# Shaping a minibinder against a Segniliparus nitroreductase

The target is a deazaflavin-dependent nitroreductase family protein from Segniliparus, possibly a single domain of it.

Target sequence: MAEGAYIFPKWFDRLQVTFMNPLVVKAAPYLPGFAQVVHKGRTSGKTFRTPVNPVQTKGRFVATLGHGTYTDWVRNLIAAGEGEVRFLGRSHRISNFRIVPPGDPGAGLPYIARKALKRIAVFTADID

The binder is a helical miniprotein of 83 residues.

Starting design: PEISAEEMHDLAEEYNDADDPKEIKRLQKKMAKYAKRMNLEDYAKYLRKIDPNGSETQAMVVATLMVGIGALFAAEAAEDDDD

Modelled complex:
């Protein structure tokens, strides 16, 4: 699947097909190639956890916005001004959110992010 | 030494930041080789250190999955290089 395959690693598709066990799904934020955004609903105030695929996690947090620029988790983070991302078993505070629009050359961003910017937006954040 | 659990975790972090297709394949192969010799209990203990809210059962599930992912990495890395 061109869209799904390029957003997720190929091994993740094989894992999902083979292991739809809830414990495996809960393990995903600890696995290479994944992160989990923890965000608070703008209206409800409830905490939500949304899996995302980072393209950079060292120095800053960078993720592609393959499901649209202003999805709930993006809007929730922007409204709060701060949030949390979890990857490889660790939690990190994030802040200073930016959205790089499609078509931007993405100078200074990772290669994968620059390729994605030809079609979709990219989200960046500072890791505190 | 117990560096092996931390080293596998560091490799996973490098994989999360890998930006070049050749580097990604190199990391997949390295992680696959390491996963074959990884001590599951040591890795699970390391995970519980870094995530104190995680359960013992979840840490062992993740450690077991890392071994399986290593095998998948080996297969994926070899798939296009067989030309």
């Amino acid at each position: 699947m061109a869209e799904g395959a390029y957003i997720f690693p190929k091994w993740f598709d094989r894992l999902q097909v083979t292991f739809m066990n809830p414990l495996v799904v809960k393990a995903a934020p600890y696995l290479p190639g994944f992160a989990q955004v923890v965000h608070k609903g703008r209206t409800s105030g409830k905490t939500f956890r949304t899996p995302v695929n980072p393209v950079q996690t060292k120095g800053r947090f960078v993720a592609t916005l393959g499901h649209g620029t202003y999805t709930d988790w993006v809007r929730n983070l922007i409204a709060a001004g701060e949030g949390e991302v979890r990857f490889l078993g660790r939690s990190h505070r994030i802040s200073n959110f930016r959205i790089v629009p499609p078509g931007d050359p993405g100078a200074g961003l990772p290669y994968i992010a620059r390729k994605a910017l030809k079609r979709i937006a990219v989200f960046t954040a500072d890791i505190d | 030494p117990e560096i092996s659990a931390e080293e596998m975790h560091d490799l996973a972090e490098e994989y999360n930041d890998a930006d070049d297709p050749k580097e990604i394949k190199r990391l997949q192969k390295k992680m696959a080789k390491y996963a074959k010799r990884m001590n599951l209990e040591d890795y699970a203990k390391y995970l519980r250190k870094i995530d104190p809210n995680g359960s013992e059962t979840q840490a062992m599930v993740v450690a077991t999955l890392m071994v399986g992912i290593g095998a998948l990495f080996a297969a994926e890395a070899a798939e296009d290089d067989d030309d």

The site centers on a target loop carrying Y30, L31, P32 and G33. Around it lie helical residues W11 and A27, a strand-and-turn segment from R86 to R90, and outlying patches at T57–K58 and P110–I112. The binder meets this surface mainly with helices 1 and 4 and the loop after helix 3.

All structures and outcomes here are computed, and none has been checked by experiment. Each variant is compared with the template, meaning the best design up to that point.

## Helix 1 and its neighbors at the interface

The first variant combines N16→F in helix 1 with V61→I in helix 4. The binder's N16 hydrogen-bonds to the backbone of target G33, while V61 only grazes target L23. The predicted effect is strongly negative, and no reliable complex emerges. Phenylalanine is bulky and cannot make that hydrogen bond, a plausible cause, though the paired edits can't be separated.

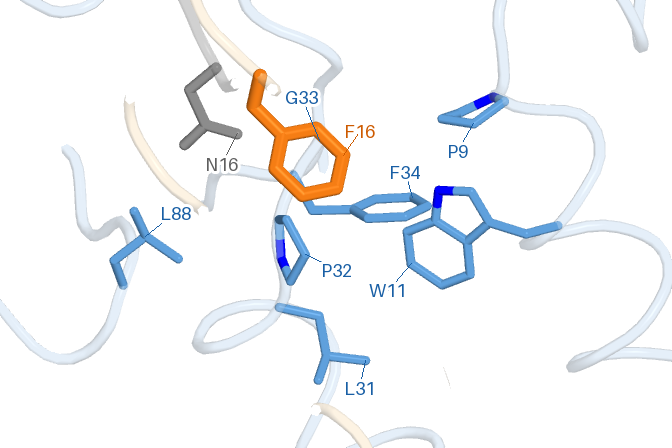
N16→F laid onto the earlier design's pose near target P32, G33 and L88, with the old side chain gray, the new one orange and target residues blue. In every panel, a dashed line is a polar contact in that particular model; only those that persist from model to model count as bonds in the text.

Next come H9→N and D51→G. H9, in helix 1, rests against target L88 and hydrogen-bonds to its backbone. The loop residue D51 hydrogen-bonds to target Y30, contacts G89 and forms a salt bridge with R86. This variant underperforms badly in silico, leaving its placement uncertain. Glycine gives up all of D51's side-chain chemistry, but shortening H9 may also contribute.

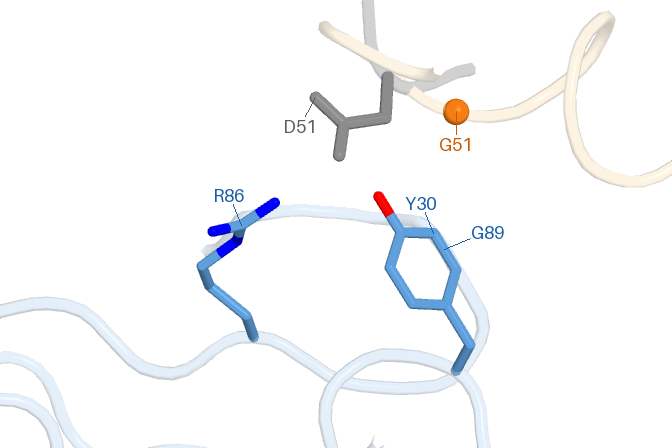
D51→G with target Y30, R86 and G89.

E6→K reverses a charge early in helix 1, where the glutamate has no lasting contact with the target. The edit is predicted to be neutral, and the template stays. Lysine finds no partner either, which probably explains the indifference despite some reshuffled contacts elsewhere.

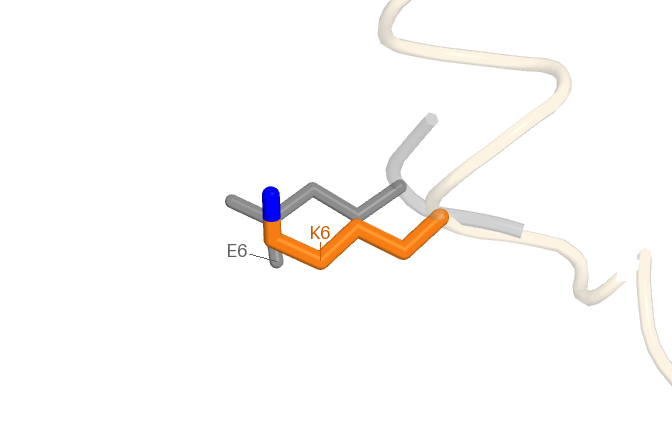
E6→K, with no target residue close enough to draw.

Y15→W enlarges a helix 1 aromatic that lies against target P32 and G33 and hydrogen-bonds to W11. Predicted affinity is essentially unchanged, so tyrosine is kept. Tryptophan covers the same three residues without the hydrogen bond, suggesting that an aromatic face is enough here.

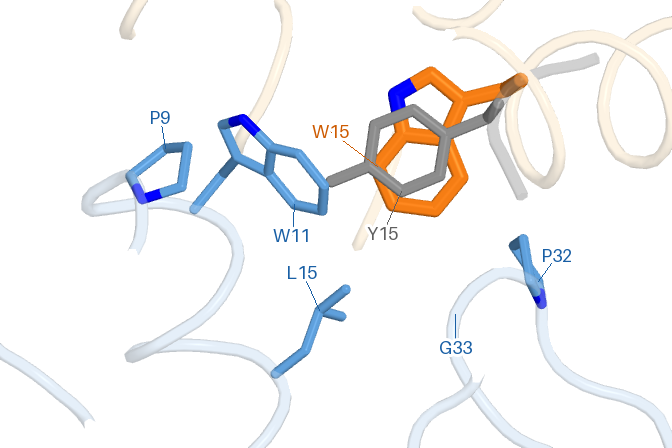
Y15→W among target W11, P32 and G33.

A5→G and L11→V trim two helix 1 residues, neither in steady touch with the target. The pair is computed to be favorable and becomes the template. The new side chains also stay clear of the target. Elsewhere, binder A12 moves from target L88 to P32, N16 gains L88 and P21 gains Y111, while the hydrogen bonds from H9 and Y15 disappear. Helix 1 may sit a little differently, but these contacts don't clearly explain the gain.

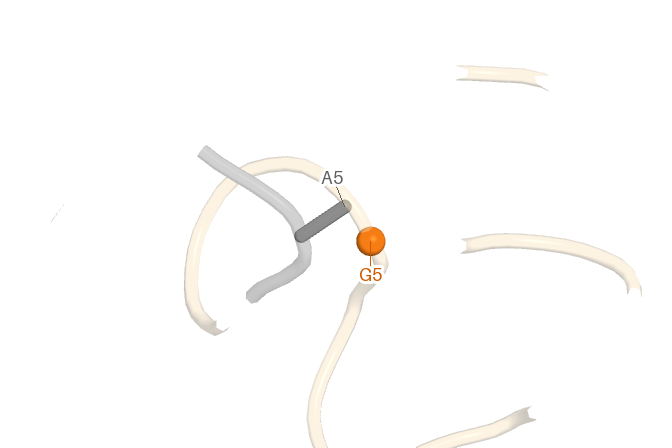
A5→G, with no target residue in drawing range.

## Helices 4 and 2 and the central loop

L65→E and E79→Y both alter helix 4. L65 nestles against target V24 and L31, and E79 forms a salt bridge with target R14. Predicted affinity decreases sharply, with no dependable binding mode. Pressing a carboxylate into a nonpolar patch is a likely cost, although the loss of E79's charge comes with it.

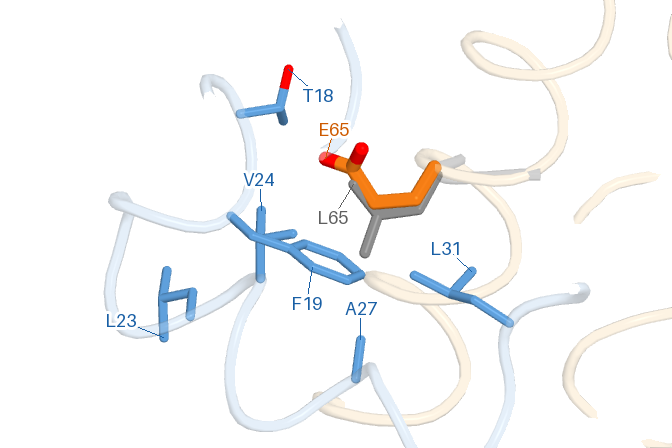
L65→E facing target V24, A27 and L31.

One position along, M66→R replaces a methionine that leans on target P32. Its predicted effect is severely negative, and the binder can no longer be placed with confidence. As a lone edit, this is informative: the spot beside the proline ring probably cannot accommodate a long, charged side chain.

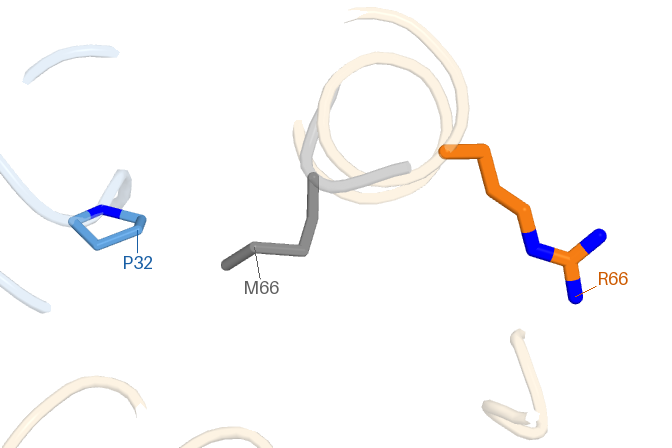
M66→R laid onto the earlier design's pose beside target P32.

In helix 2, P21→N swaps out a proline that touches target Y111. The variant performs about like the template in silico and is not kept. Asparagine merely brushes target I112 and K115, while binder H9, Y15 and D17 pick up hydrogen bonds. The Y111 contact seems dispensable, or else these gains offset it.

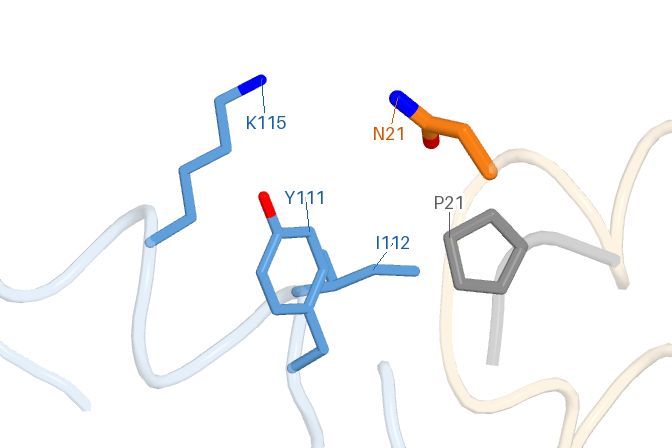
P21→N near target Y111, I112 and K115.

Another variant pairs N16→E with L65→V. In this template, N16 both bonds to the target's G33 backbone and contacts L88, while L65 covers target V24 and L31. The combination is predicted to be highly deleterious and yields no convincing complex. Glutamate lacks asparagine's side-chain hydrogen-bond donor, and valine has less reach than leucine; either could be responsible.

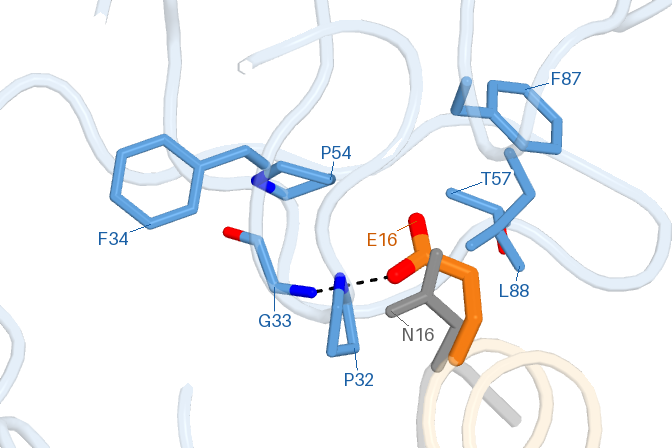
N16→E near target P32, G33, F87 and L88.

## The loop before helix 4

G54→P changes a binder loop glycine that just skims target Y30. Predicted affinity increases, and this variant takes over as the template. Proline now sits against Y30, and binder I50 gains a contact with target G89. The ring offers the tyrosine a nonpolar surface and may also stiffen the loop that carries D51.

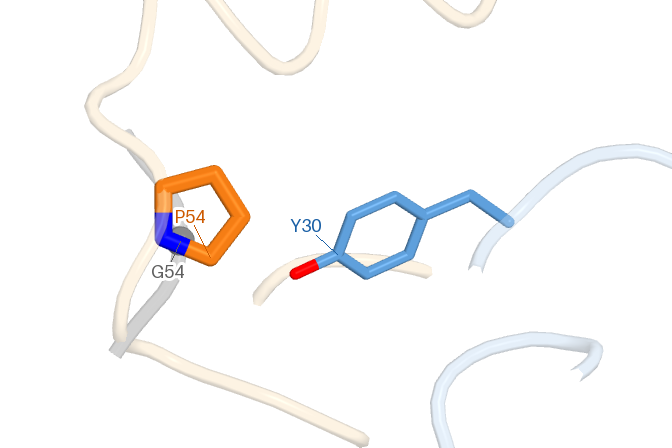
G54→P beside target Y30.

## Along helix 1

E6→K is tried on this template, where E6 still has no regular partner on the target. The predicted effect is negligible, and glutamate stays. Lysine again makes no lasting contact, consistent with a position whose charge matters little.

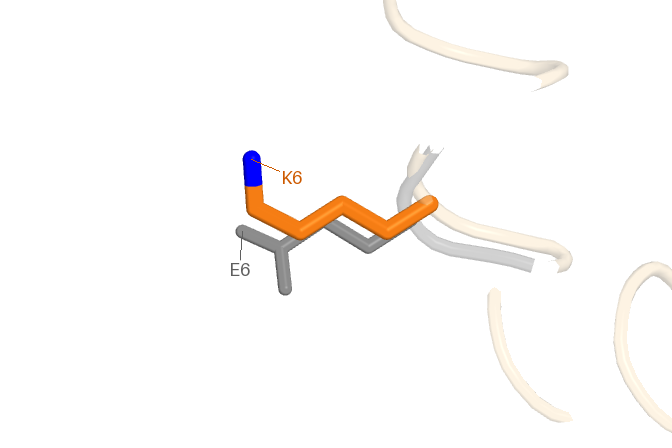
E6→K, too far from the target for any of its residues to appear.

A12→L arrives with Y43→K. A12 fits against target P32, while Y43 in helix 3 only lightly meets target Y30. Together they are computed to be very unfavorable, and the binder's position becomes unclear. Leucine may crowd the space between target P32 and L88, or losing the tyrosine may disturb the binder's own packing.

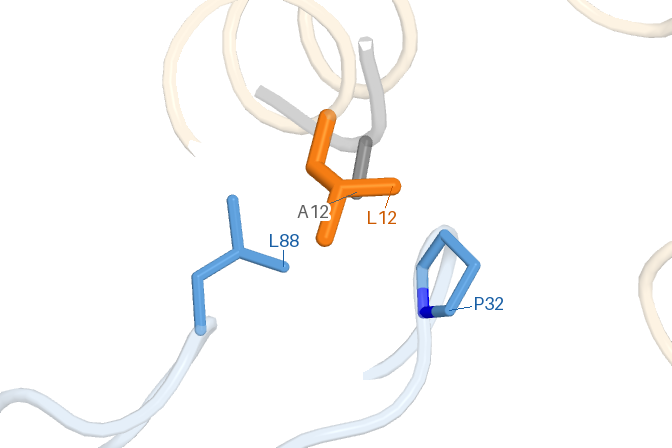
A12→L between target P32 and L88.

A12→P and D17→E change the same alanine against target P32 and an aspartate that contacts target K58. The variant underperforms by a wide margin in silico, with no trustworthy arrangement of the two chains. Proline in the middle of a helix breaks backbone hydrogen bonding, making it the likelier culprit, though the longer acid is not tested alone.

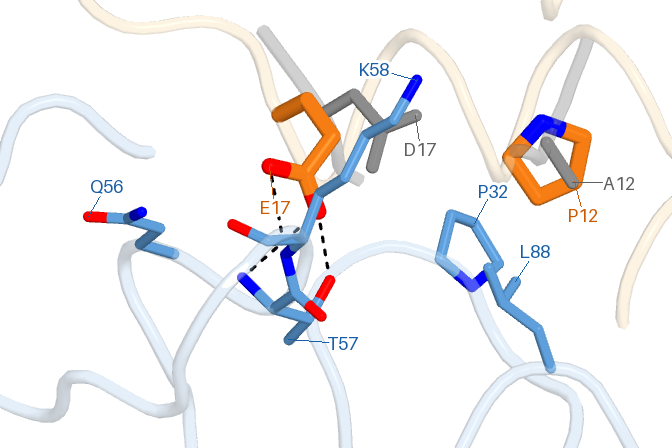
A12→P and D17→E with target P32, T57, K58 and L88.

E13→I replaces a glutamate that lies along target L88 and forms a salt bridge with R90. The predicted effect is negative. Isoleucine keeps the L88 contact but cannot pair with arginine, and binder Q28 and E76 lose contacts around target W11 and R14. Glutamate probably suits this spot because its stem meets the leucine while its tip can reach the charge.

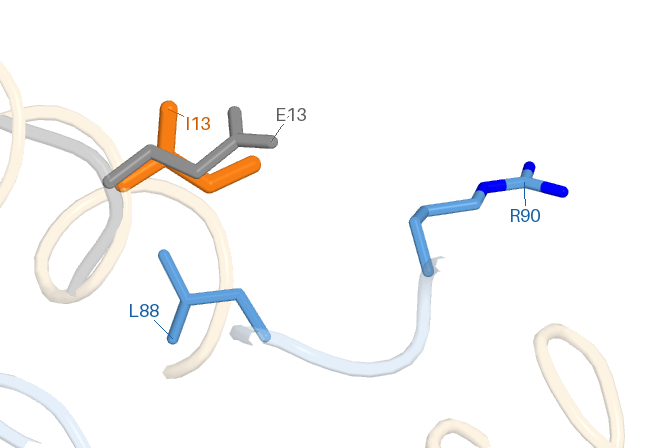
E13→I next to target L88 and R90.

The same E13→I edit is then joined by N16→T, so both the R90 partner and the asparagine touching target G33 and L88 are changed. Predicted affinity decreases steeply, further than with E13→I alone. Threonine keeps a hydrogen bond to G33 but loses L88, and binder A12 loses P32. New bonds from binder D17 to target T57 do not compensate. The extra drop suggests that position 16 needs asparagine's reach or shape as well as a hydrogen bond.

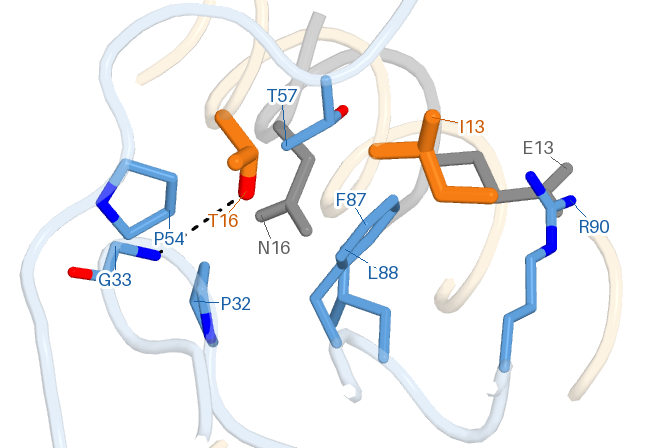
N16→T and E13→I with target G33, L88 and R90.

## Around target W11 and P32

I69→V and F73→I shrink two helix 4 residues. I69 contacts target L31 and P32, and F73 contacts target W11. The pair is predicted to be neutral and is not carried forward. Valine shifts to target W11 and L15, isoleucine keeps W11, and salt bridges from binder E76 and E79 vanish. This flank appears to accept more than one set of hydrophobic shapes.

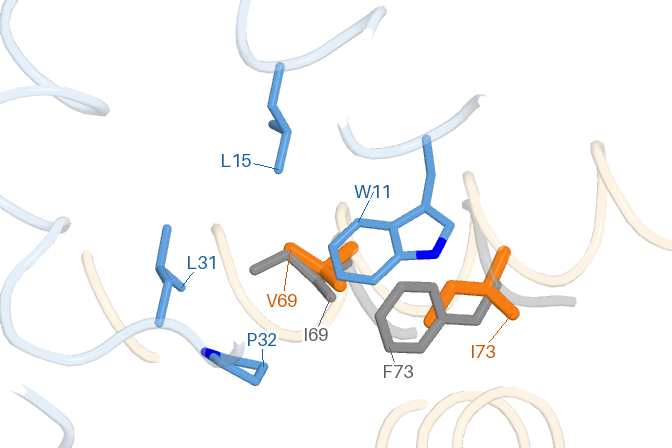
I69→V and F73→I with target W11, L15, L31 and P32.

N16→S, on its own, shortens the side chain that bonds to target G33 and touches L88. It underperforms the template in silico. Serine makes only glancing contact with P32, G33 and L88, and the hydrogen bond is gone. It is probably too short to do either of asparagine's jobs.

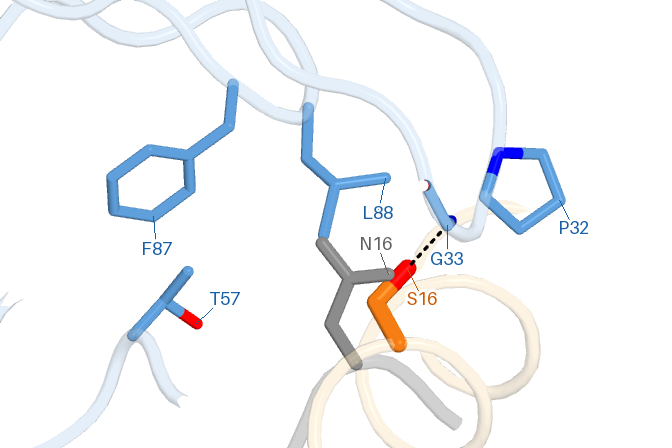
N16→S near target P32, G33 and L88.

M31→F and P54→V alter the binder's helix 2 contact with target P32 and its loop contact with target Y30. Predicted affinity holds about steady, and the template is retained. Both replacements keep their partners. Since valine is tolerated at 54, at least in this pairing, nonpolar contact with Y30 may matter more than proline's rigidity.

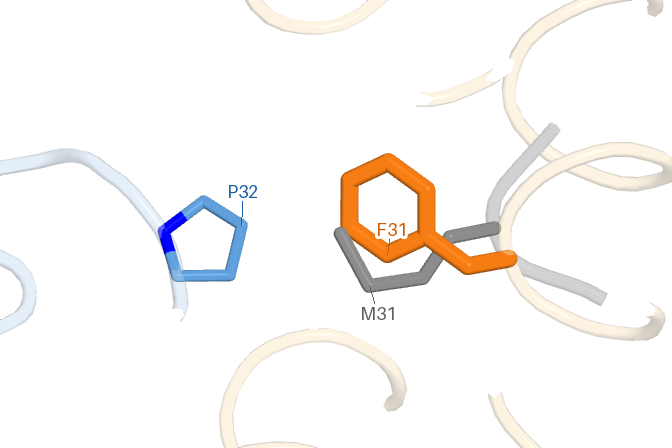
M31→F against target P32.

E56→P and E76→R lie toward opposite ends of helix 4. E56 has no persistent target contact, whereas E76 touches target K10 and W11 and forms a salt bridge with R14. The variant outperforms the template in silico and replaces it. P56 remains off the interface and R76 only grazes target P9, while binder Y15 loses W11 and E79 loses its bridge to R14. These contacts don't account for the improvement. Proline might steady the start of the helix, but neither edit can be credited alone.

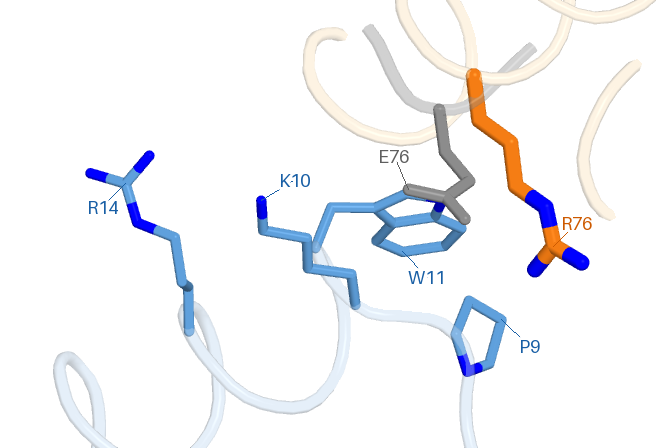
E76→R near target P9, K10, W11 and R14.

## The assembled interface

The best design carries A5→G, L11→V, G54→P, E56→P and E76→R. It far outperforms the starting design in silico, and its interface is predicted with confidence.

Final design: PEISGEEMHDVAEEYNDADDPKEIKRLQKKMAKYAKRMNLEDYAKYLRKIDPNPSPTQAMVVATLMVGIGALFAARAAEDDDD

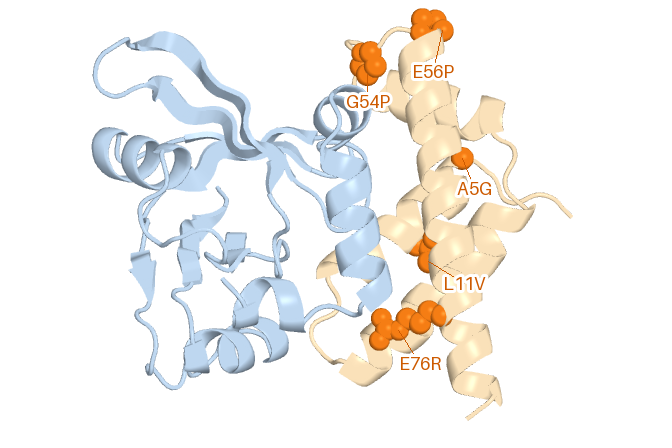
The final complex, with the target pale blue, the binder pale orange and side chains that differ from the start as orange spheres.

## What this target wants

The predictions favor a nonpolar cover over the target's A27 and Y30–P32, supplied by binder A12, Y15, M31, V62, L65, M66 and I69. There is some freedom: tryptophan at 15, phenylalanine at 31 and smaller hydrophobes at 69 and 73 all appear in neutral variants. Target Y30 is best met by a compact nonpolar residue at binder position 54, such as proline, rather than glycine.

Around that cover, the predictions favor specific polar side chains. Binder position 16 prefers asparagine, which reaches both the target's G33 backbone and L88. Position 13 prefers glutamate to isoleucine beside target L88 and R90. Binder H9, bonded to the L88 backbone, and D51, paired with target Y30 and R86, are worth keeping, although they were only changed together.

The clearest things to avoid are arginine at binder position 66 and substitutions at 16. Paired edits also caution against charge or shortening at 65 and bulk or proline at 12. The charge at position 6 seems immaterial, and the salt bridges to target R14 appear expendable. Finally, the predictions reward some edits that make little or no contact with the target, so the rest of the binder's helices deserves attention too.